A binder for this site had to cover exposed hydrophobic side chains while also accommodating the charged and polar groups scattered among them, which are costly to take out of water without a partner. The target was the DNA-binding transcriptional regulator YhcF (GntR family) from Tissierellia, possibly just one domain of it, and the binder was a 77-residue minibinder. All structures and changes in binding described here came from a computational model's assessment of predicted interfaces, not from measurement.

Target sequence: MDFNEDRPIFLQLAEIFIHELVSGQIKKSEKLPSVREIAKTYKVNPNTVARSIDELVGTGLFEVKRGMGTYVIDDEAIIKEKRRSYIKKRIKTTLEEFENLGIDKSEFINLIMENNNGDNSDSR

Starting binder: PSLSREELEEYVLGWPLIARLLRQGWTAEEIVEYLIKEFGLDESDARFIVRVAEEAEENGEDPEEVFEREYEEYESQ

The target's helices presented Val35, Pro46, Ala50, Ile53 and Val57 alongside polar Asn47 and charged Arg36, Arg51 and Asp54. Val64, Lys65 and Arg66 lay on a strand and the adjoining loop. Each trial was made on the working design, the best so far, and compared with it.

## Trial 1: position 38

With E38N, the modelled interface deteriorated sharply, and no reliable pose emerged. Glu38, in binder helix 3, had formed a salt bridge with target Lys31, lain against Ser34, Val35 and Gly69, and hydrogen-bonded to the backbone of Val35 and Arg36. Asparagine is shorter and neutral, so it probably could not replace the glutamate's reach and charge. The starting binder remained the working design.

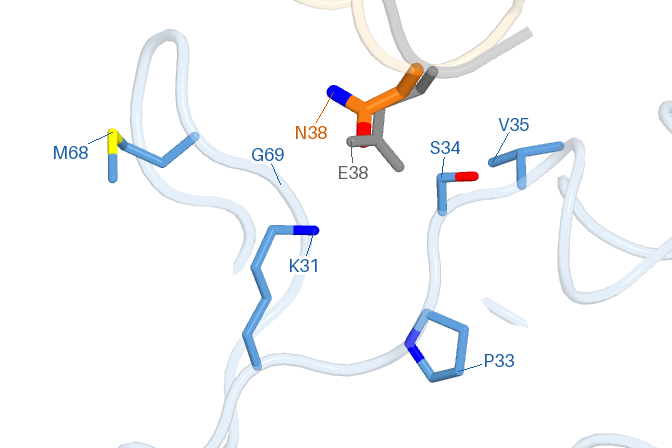
Close-up of E38N near target Lys31, Ser34, Val35 and Gly69, with the old side chain in gray, the new one in orange and target residues in blue. Here and below, any dashes link polar atoms that lie close in one sampled model; a bond that most other predictions lack is treated as absent in the text.

## Trial 2: positions 10, 17 and 20

E10M, L17V and R20L together greatly reduced predicted binding and were dropped. The binding mode became uncertain, leaving only the old contacts as clues. Glu10 in binder helix 1 had hydrogen-bonded to target Asn47. In helix 2, Leu17 had rested on target Ile53 and Asp54, while Arg20 paired with Asp54 and covered Val57. Removing polar partners from a polar surface was a plausible cause.

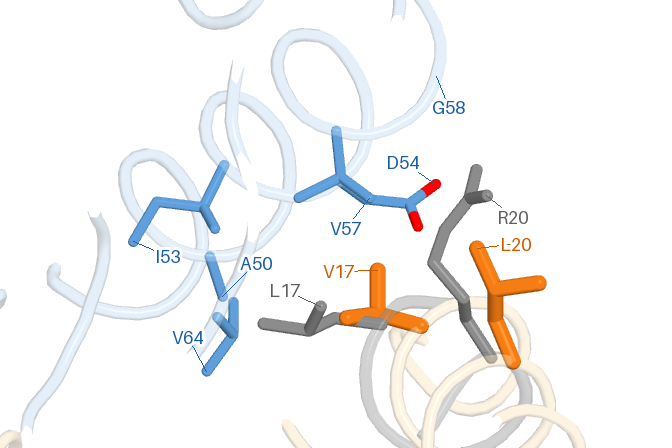
R20L and L17V, overlaid on the earlier pose, with target Ile53, Asp54 and Val57.

## Trial 3: position 39

The F39Y variant was expected to be a much weaker binder, could not be docked with confidence, and was discarded. Phe39 in binder helix 3 had sat against target Val35, Pro46 and Ala50, all nonpolar. Tyrosine adds only a hydroxyl, which may have found neither room nor a hydrogen-bonding partner there.

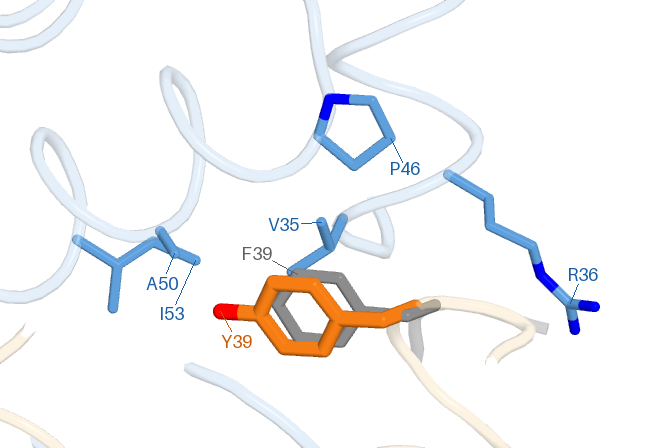
F39Y beside target Val35, Pro46 and Ala50.

## Trial 4: position 30

E30R reduced predicted binding severely, leaving no dependable pose, and was not kept. Glu30 in binder helix 3 had lain along target Arg66 and formed a salt bridge with it. Reversing the charge presumably turned that attraction into repulsion.

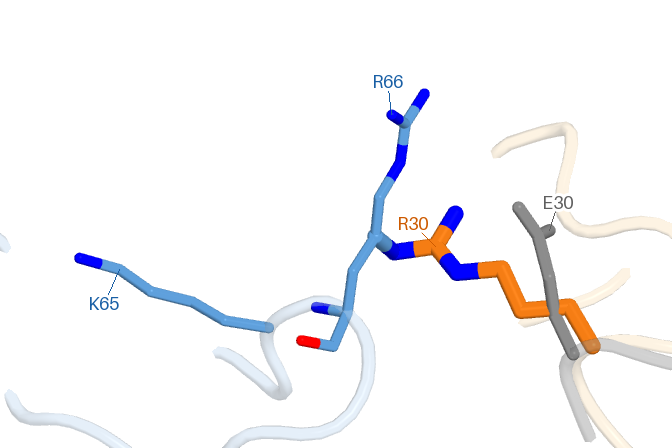
E30R beside target Lys65 and Arg66.

## Trial 5: positions 10, 17 and 38

When E10M, L17F and E38F were combined, the modelled interface deteriorated so far that the binder's placement was in doubt. The set removed the acidic partners of target Asn47 and Lys31 and put a bulky ring where binder Leu17 had met target Ile53 and Asp54. Added hydrophobic surface apparently did not compensate, and the working design stayed the same.

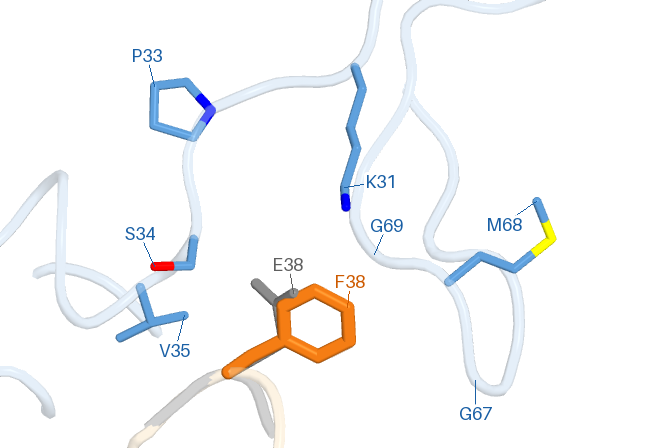
E38F among target Lys31, Ser34, Val35 and Gly69.

## Trial 6: position 21

Predicted binding was reduced by L21M, so leucine stayed. Both side chains, projecting from binder helix 2, touched target Val64, and the contacts alone did not explain the loss. Branched leucine may have fitted the valine more snugly than flexible methionine did.

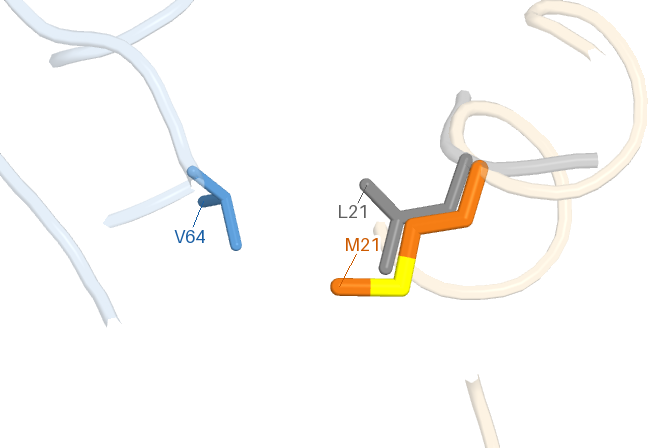
L21M next to target Val64.

## Trial 7: positions 16, 20, 21 and 38

P16L, R20F, L21Y and E38D gave what was expected to be a far weaker binder, without a trustworthy pose, and none was retained. Binder Pro16 and Arg20 had both met target Asp54, and phenylalanine could not continue the arginine's salt bridge. Tyrosine brought extra bulk toward target Val64, while aspartate kept the charge of binder Glu38 but shortened its reach toward target Lys31. Any of these could have contributed.

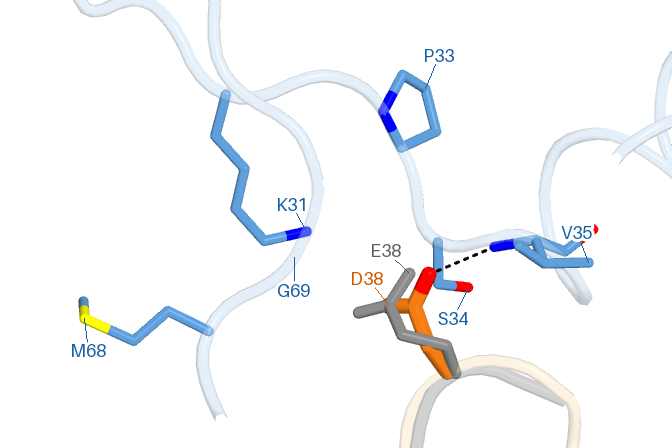
E38D with target Lys31, Ser34, Val35 and Gly69.

## Trial 8: positions 10, 38 and 39

The modelled interface deteriorated heavily with E10L, E38R and F39M, and the set was rejected. No convincing complex was predicted. Leucine could not hydrogen-bond to target Asn47 as binder Glu10 had, arginine put a positive charge at the position that had paired with target Lys31, and methionine replaced the ring over target Val35, Pro46 and Ala50. Their separate effects were unknown.

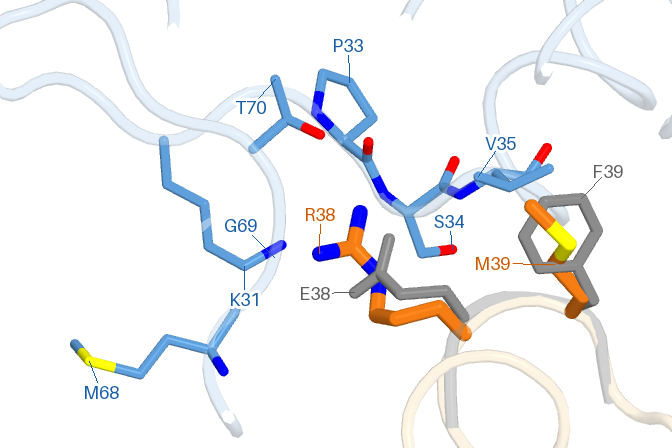
E38R and F39M, overlaid on the earlier pose, with target Lys31, Ser34 and Val35.

## Trial 9: position 17

L17A reduced predicted binding and was not adopted. Binder Leu17 had reached target Ile53 and Asp54, whereas alanine made no lasting contact. Other binder residues also lost nonpolar contacts: Pro16 with target Asp54, Arg20 with Val57, and Trp26 with Lys65. A new hydrogen bond from binder Glu10 to target Asn45 did not offset this, suggesting that a larger side chain at 17 helped seat helix 2.

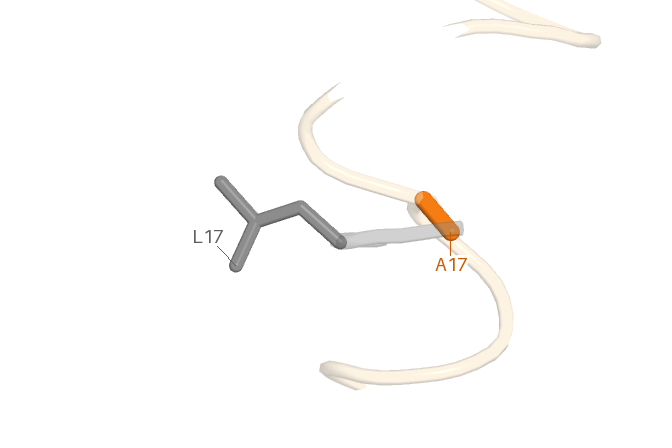
L17A, with the old binder overlaid on the new pose.

## Trial 10: positions 17, 25 and 34

With L17R, G25D and Y34F, predicted binding was greatly reduced and the pose was unresolved, so all three were abandoned. Arginine introduced a charge where binder Leu17 had covered target Ile53. Gly25, in a binder loop, had made a backbone hydrogen bond to target Arg66, and aspartate may have strained that turn. Tyr34 in binder helix 3, which had touched target Val64, lost its hydroxyl. No one substitution could be blamed.

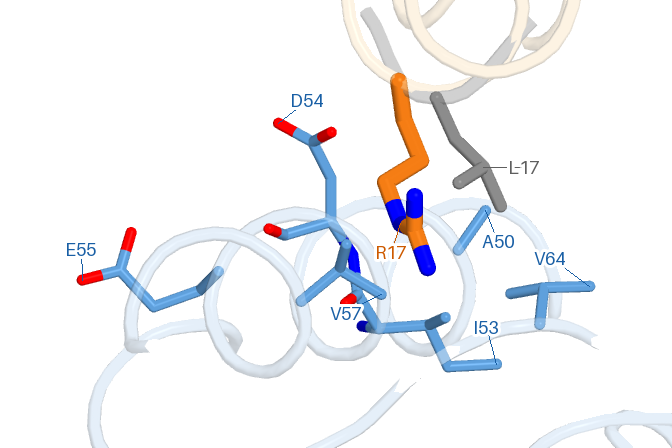
L17R, overlaid on the earlier pose, with target Ala50, Ile53 and Asp54.

## Trial 11: positions 20, 38 and 39

The variant carrying R20K, E38N and F39Y was expected to bind much more weakly and was set aside, its placement uncertain. Lysine preserved the positive charge that had faced target Asp54, but the other two substitutions had each been very damaging alone, where the binder met target Lys31 and Val35. The trial therefore said little about lysine at 20.

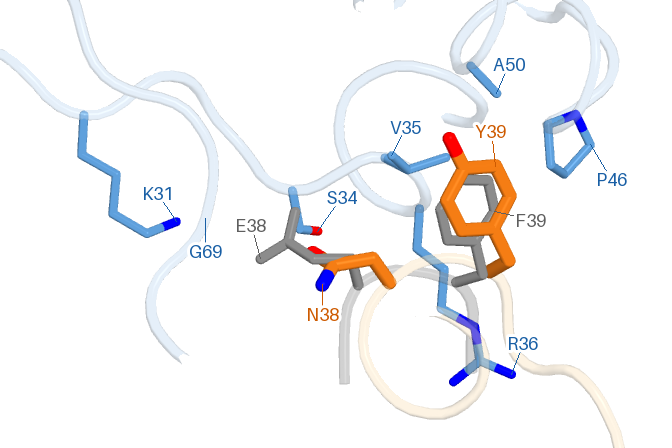
E38N and F39Y with target Lys31, Val35, Pro46 and Ala50.

## Trial 12: positions 17, 24 and 26

L17V, Q24S and W26A caused a large deterioration of the modelled interface, with no credible pose, and were not carried forward. Binder Gln24 had only grazed target Val57 and Arg66, but Trp26, in the loop after helix 2, had spread across target Val64, Lys65 and Arg66. Losing that broad ring seemed a likely cause, though the shorter valine facing target Ile53 could also have mattered.

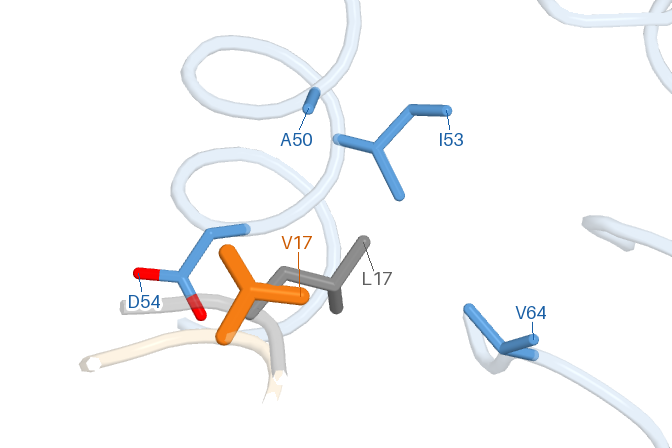
L17V, overlaid on the earlier pose, with target Ala50, Ile53 and Asp54.

## Trial 13: positions 10, 14, 16 and 37

With E10D, G14N, P16F and K37E, the modelled interface improved, and this variant became the working design. In binder helix 1, Asp10 kept the hydrogen bond to target Asn47, and Asn14 settled against that same residue, where glycine had merely brushed target Arg51. Glu37 in binder helix 3 gained a backbone hydrogen bond to target Arg36, and its negative charge may have suited that basic neighborhood. Binder Phe16 had less contact with target Asp54 than proline had.

Elsewhere, binder Leu17 reached target Ala50 as Trp15 lost contact with it, and binder Arg20 added a hydrogen bond to the backbone of target Asp54. The gain could be credited only to the set.

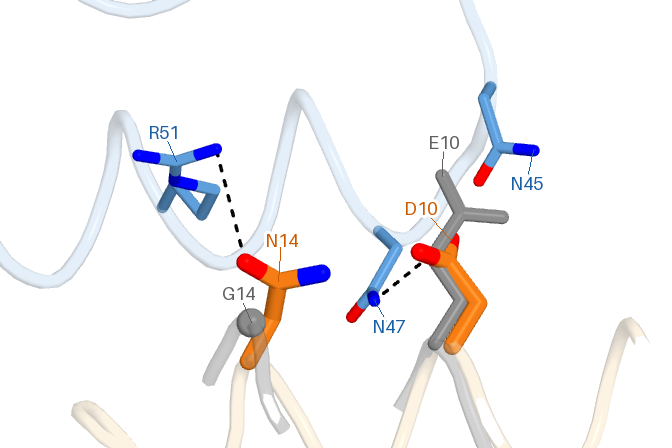
E10D and G14N with target Asn45, Asn47 and Arg51.

## Trial 14: positions 26, 37 and 38

Predicted binding was sharply reduced by W26E, E37Q and E38F, which left the binder without a well-defined pose. The set removed the tryptophan covering target Val64, Lys65 and Arg66, neutralized binder residue 37 beside target Arg36, and took away the acidic partner of target Lys31. Offering a glutamate to the basic Lys65 and Arg66 did not rescue it, and the trial 13 design stood.

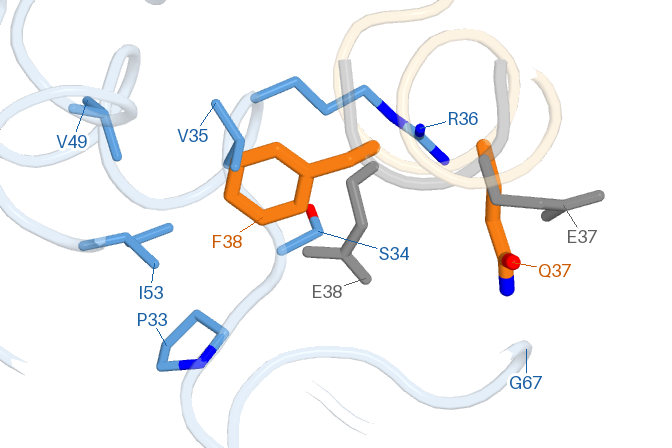
E38F and E37Q, overlaid on the earlier pose, with target Ser34, Val35 and Arg36.

## Trial 15: positions 16, 17, 26 and 38

F16P, L17V, W26M and E38N together yielded an expected far weaker binder that could not be positioned reliably, and they were dropped. Binder Phe16 had scarcely met target Asp54, while Leu17 had covered target Ala50, Ile53 and Asp54, and Trp26 had spanned target Val64 to Arg66. E38N, which removed the charge facing target Lys31, might have accounted for the result by itself, so the other three could not be judged.

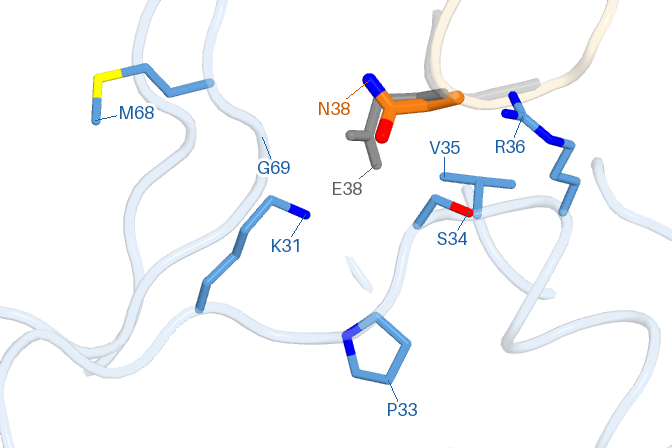
E38N, overlaid on the earlier pose, with target Lys31, Ser34, Val35 and Arg36.

## Trial 16: positions 2, 15 and 17

S2E, W15N and L17I improved predicted binding, and all three entered the working design. Binder residue 2 had no persistent target contact before or after. Trp15, in the loop before binder helix 2, had none in this background either, whereas Asn15 hydrogen-bonded to target Asn47. Binder Ile17 kept only target Asp54 among leucine's contacts, Phe16 closed in on Asp54, and Asn14 drew away from Asn47. The new pairing of asparagines was a plausible source of the gain, but it was not tested alone.

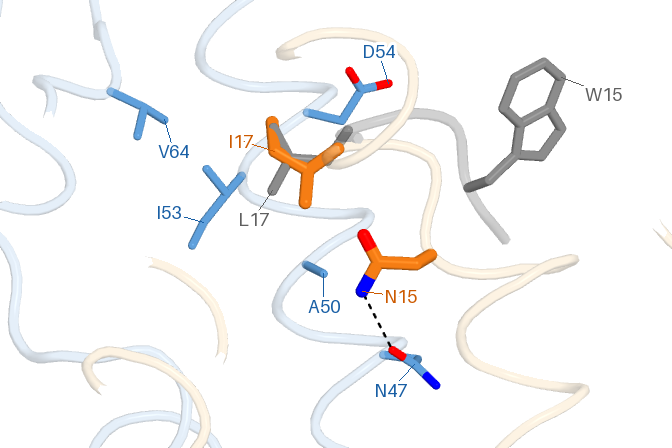
L17I and W15N with target Asn47, Ala50, Ile53 and Asp54.

## Trial 17: position 21

After L21F, the modelled interface deteriorated, and leucine was again retained. The ring still touched target Val64, but binder Phe16 lost its contact with target Asp54, and binder Trp26 lost target Lys65. Extra bulk may have nudged these neighbors away. Together with L21M, this suggested that leucine's shape mattered beyond its hydrophobicity.

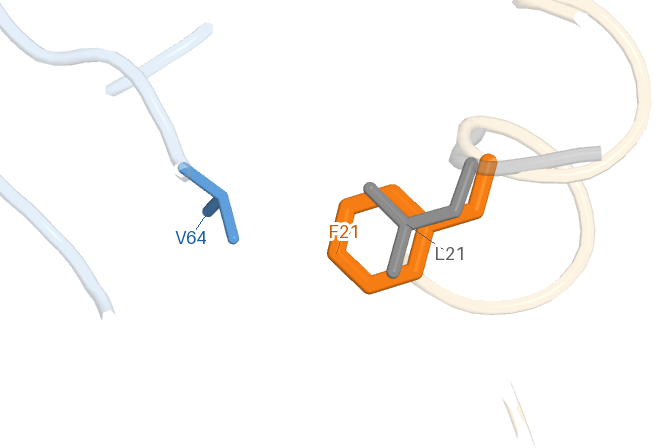
L21F next to target Val64.

## Trial 18: position 16

The F16P variant was expected to be a stronger binder and became the working design. At the start of binder helix 2, phenylalanine had touched target Arg51 and Asp54, and proline kept both while adding Ala50. Compact and well suited to a helix's first turn, it probably allowed a closer approach. This restored the starting residue, hinting that trial 13 had gained despite P16F, although the background had since changed.

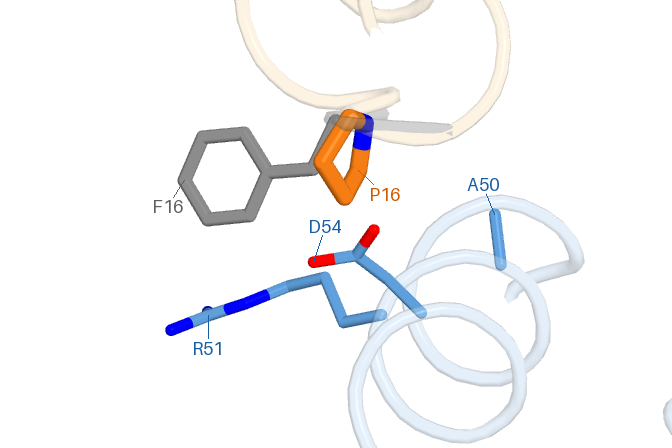
F16P with target Ala50, Arg51 and Asp54.

## The resulting design

The trial 18 design was the best overall, with a confidently modelled interface and much improved predicted binding relative to the start. It carried S2E, E10D, G14N, W15N, L17I and K37E.

Final binder: PELSREELEDYVLNNPIIARLLRQGWTAEEIVEYLIEEFGLDESDARFIVRVAEEAEENGEDPEEVFEREYEEYESQ

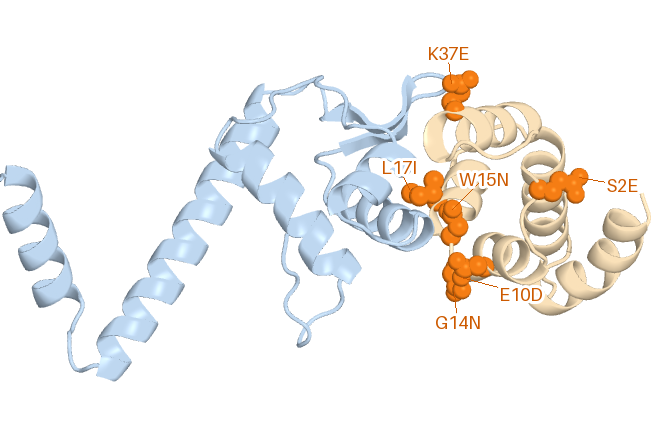
The whole final complex, with the target in pale blue, the binder in pale orange and the side chains that differ from the start as orange spheres.

The predictions favored a binder that matched this target's charges and fitted its nonpolar patches closely. Single substitutions supported glutamate at binder position 38 for target Lys31 and the nearby backbone, glutamate at 30 for target Arg66, and phenylalanine at 39 for target Val35, Pro46 and Ala50. In helix 2 they favored compact proline at 16 and leucine at 21 against target Val64. Position 17 appeared to need more than alanine, and its isoleucine lay against target Ala50, Ile53 and Asp54 in the final model.

Other preferences rested on contacts and combined substitutions, and were less certain. Binder Arg20 paired with target Asp54, the broad ring of Trp26 covered target Val64 to Arg66, Tyr34 also met Val64, and Asp10, Tyr11 and Asn15 gathered around target Asn47, with the two small polar residues supplying hydrogen bonds.

The predictions argued against neutralizing position 38, reversing the charge at 30, adding a hydroxyl at 39, cutting 17 back to alanine, or putting methionine or phenylalanine at 21. Every variant that traded one of the binder's salt-bridging residues for a hydrophobic side chain was also expected to bind far more weakly.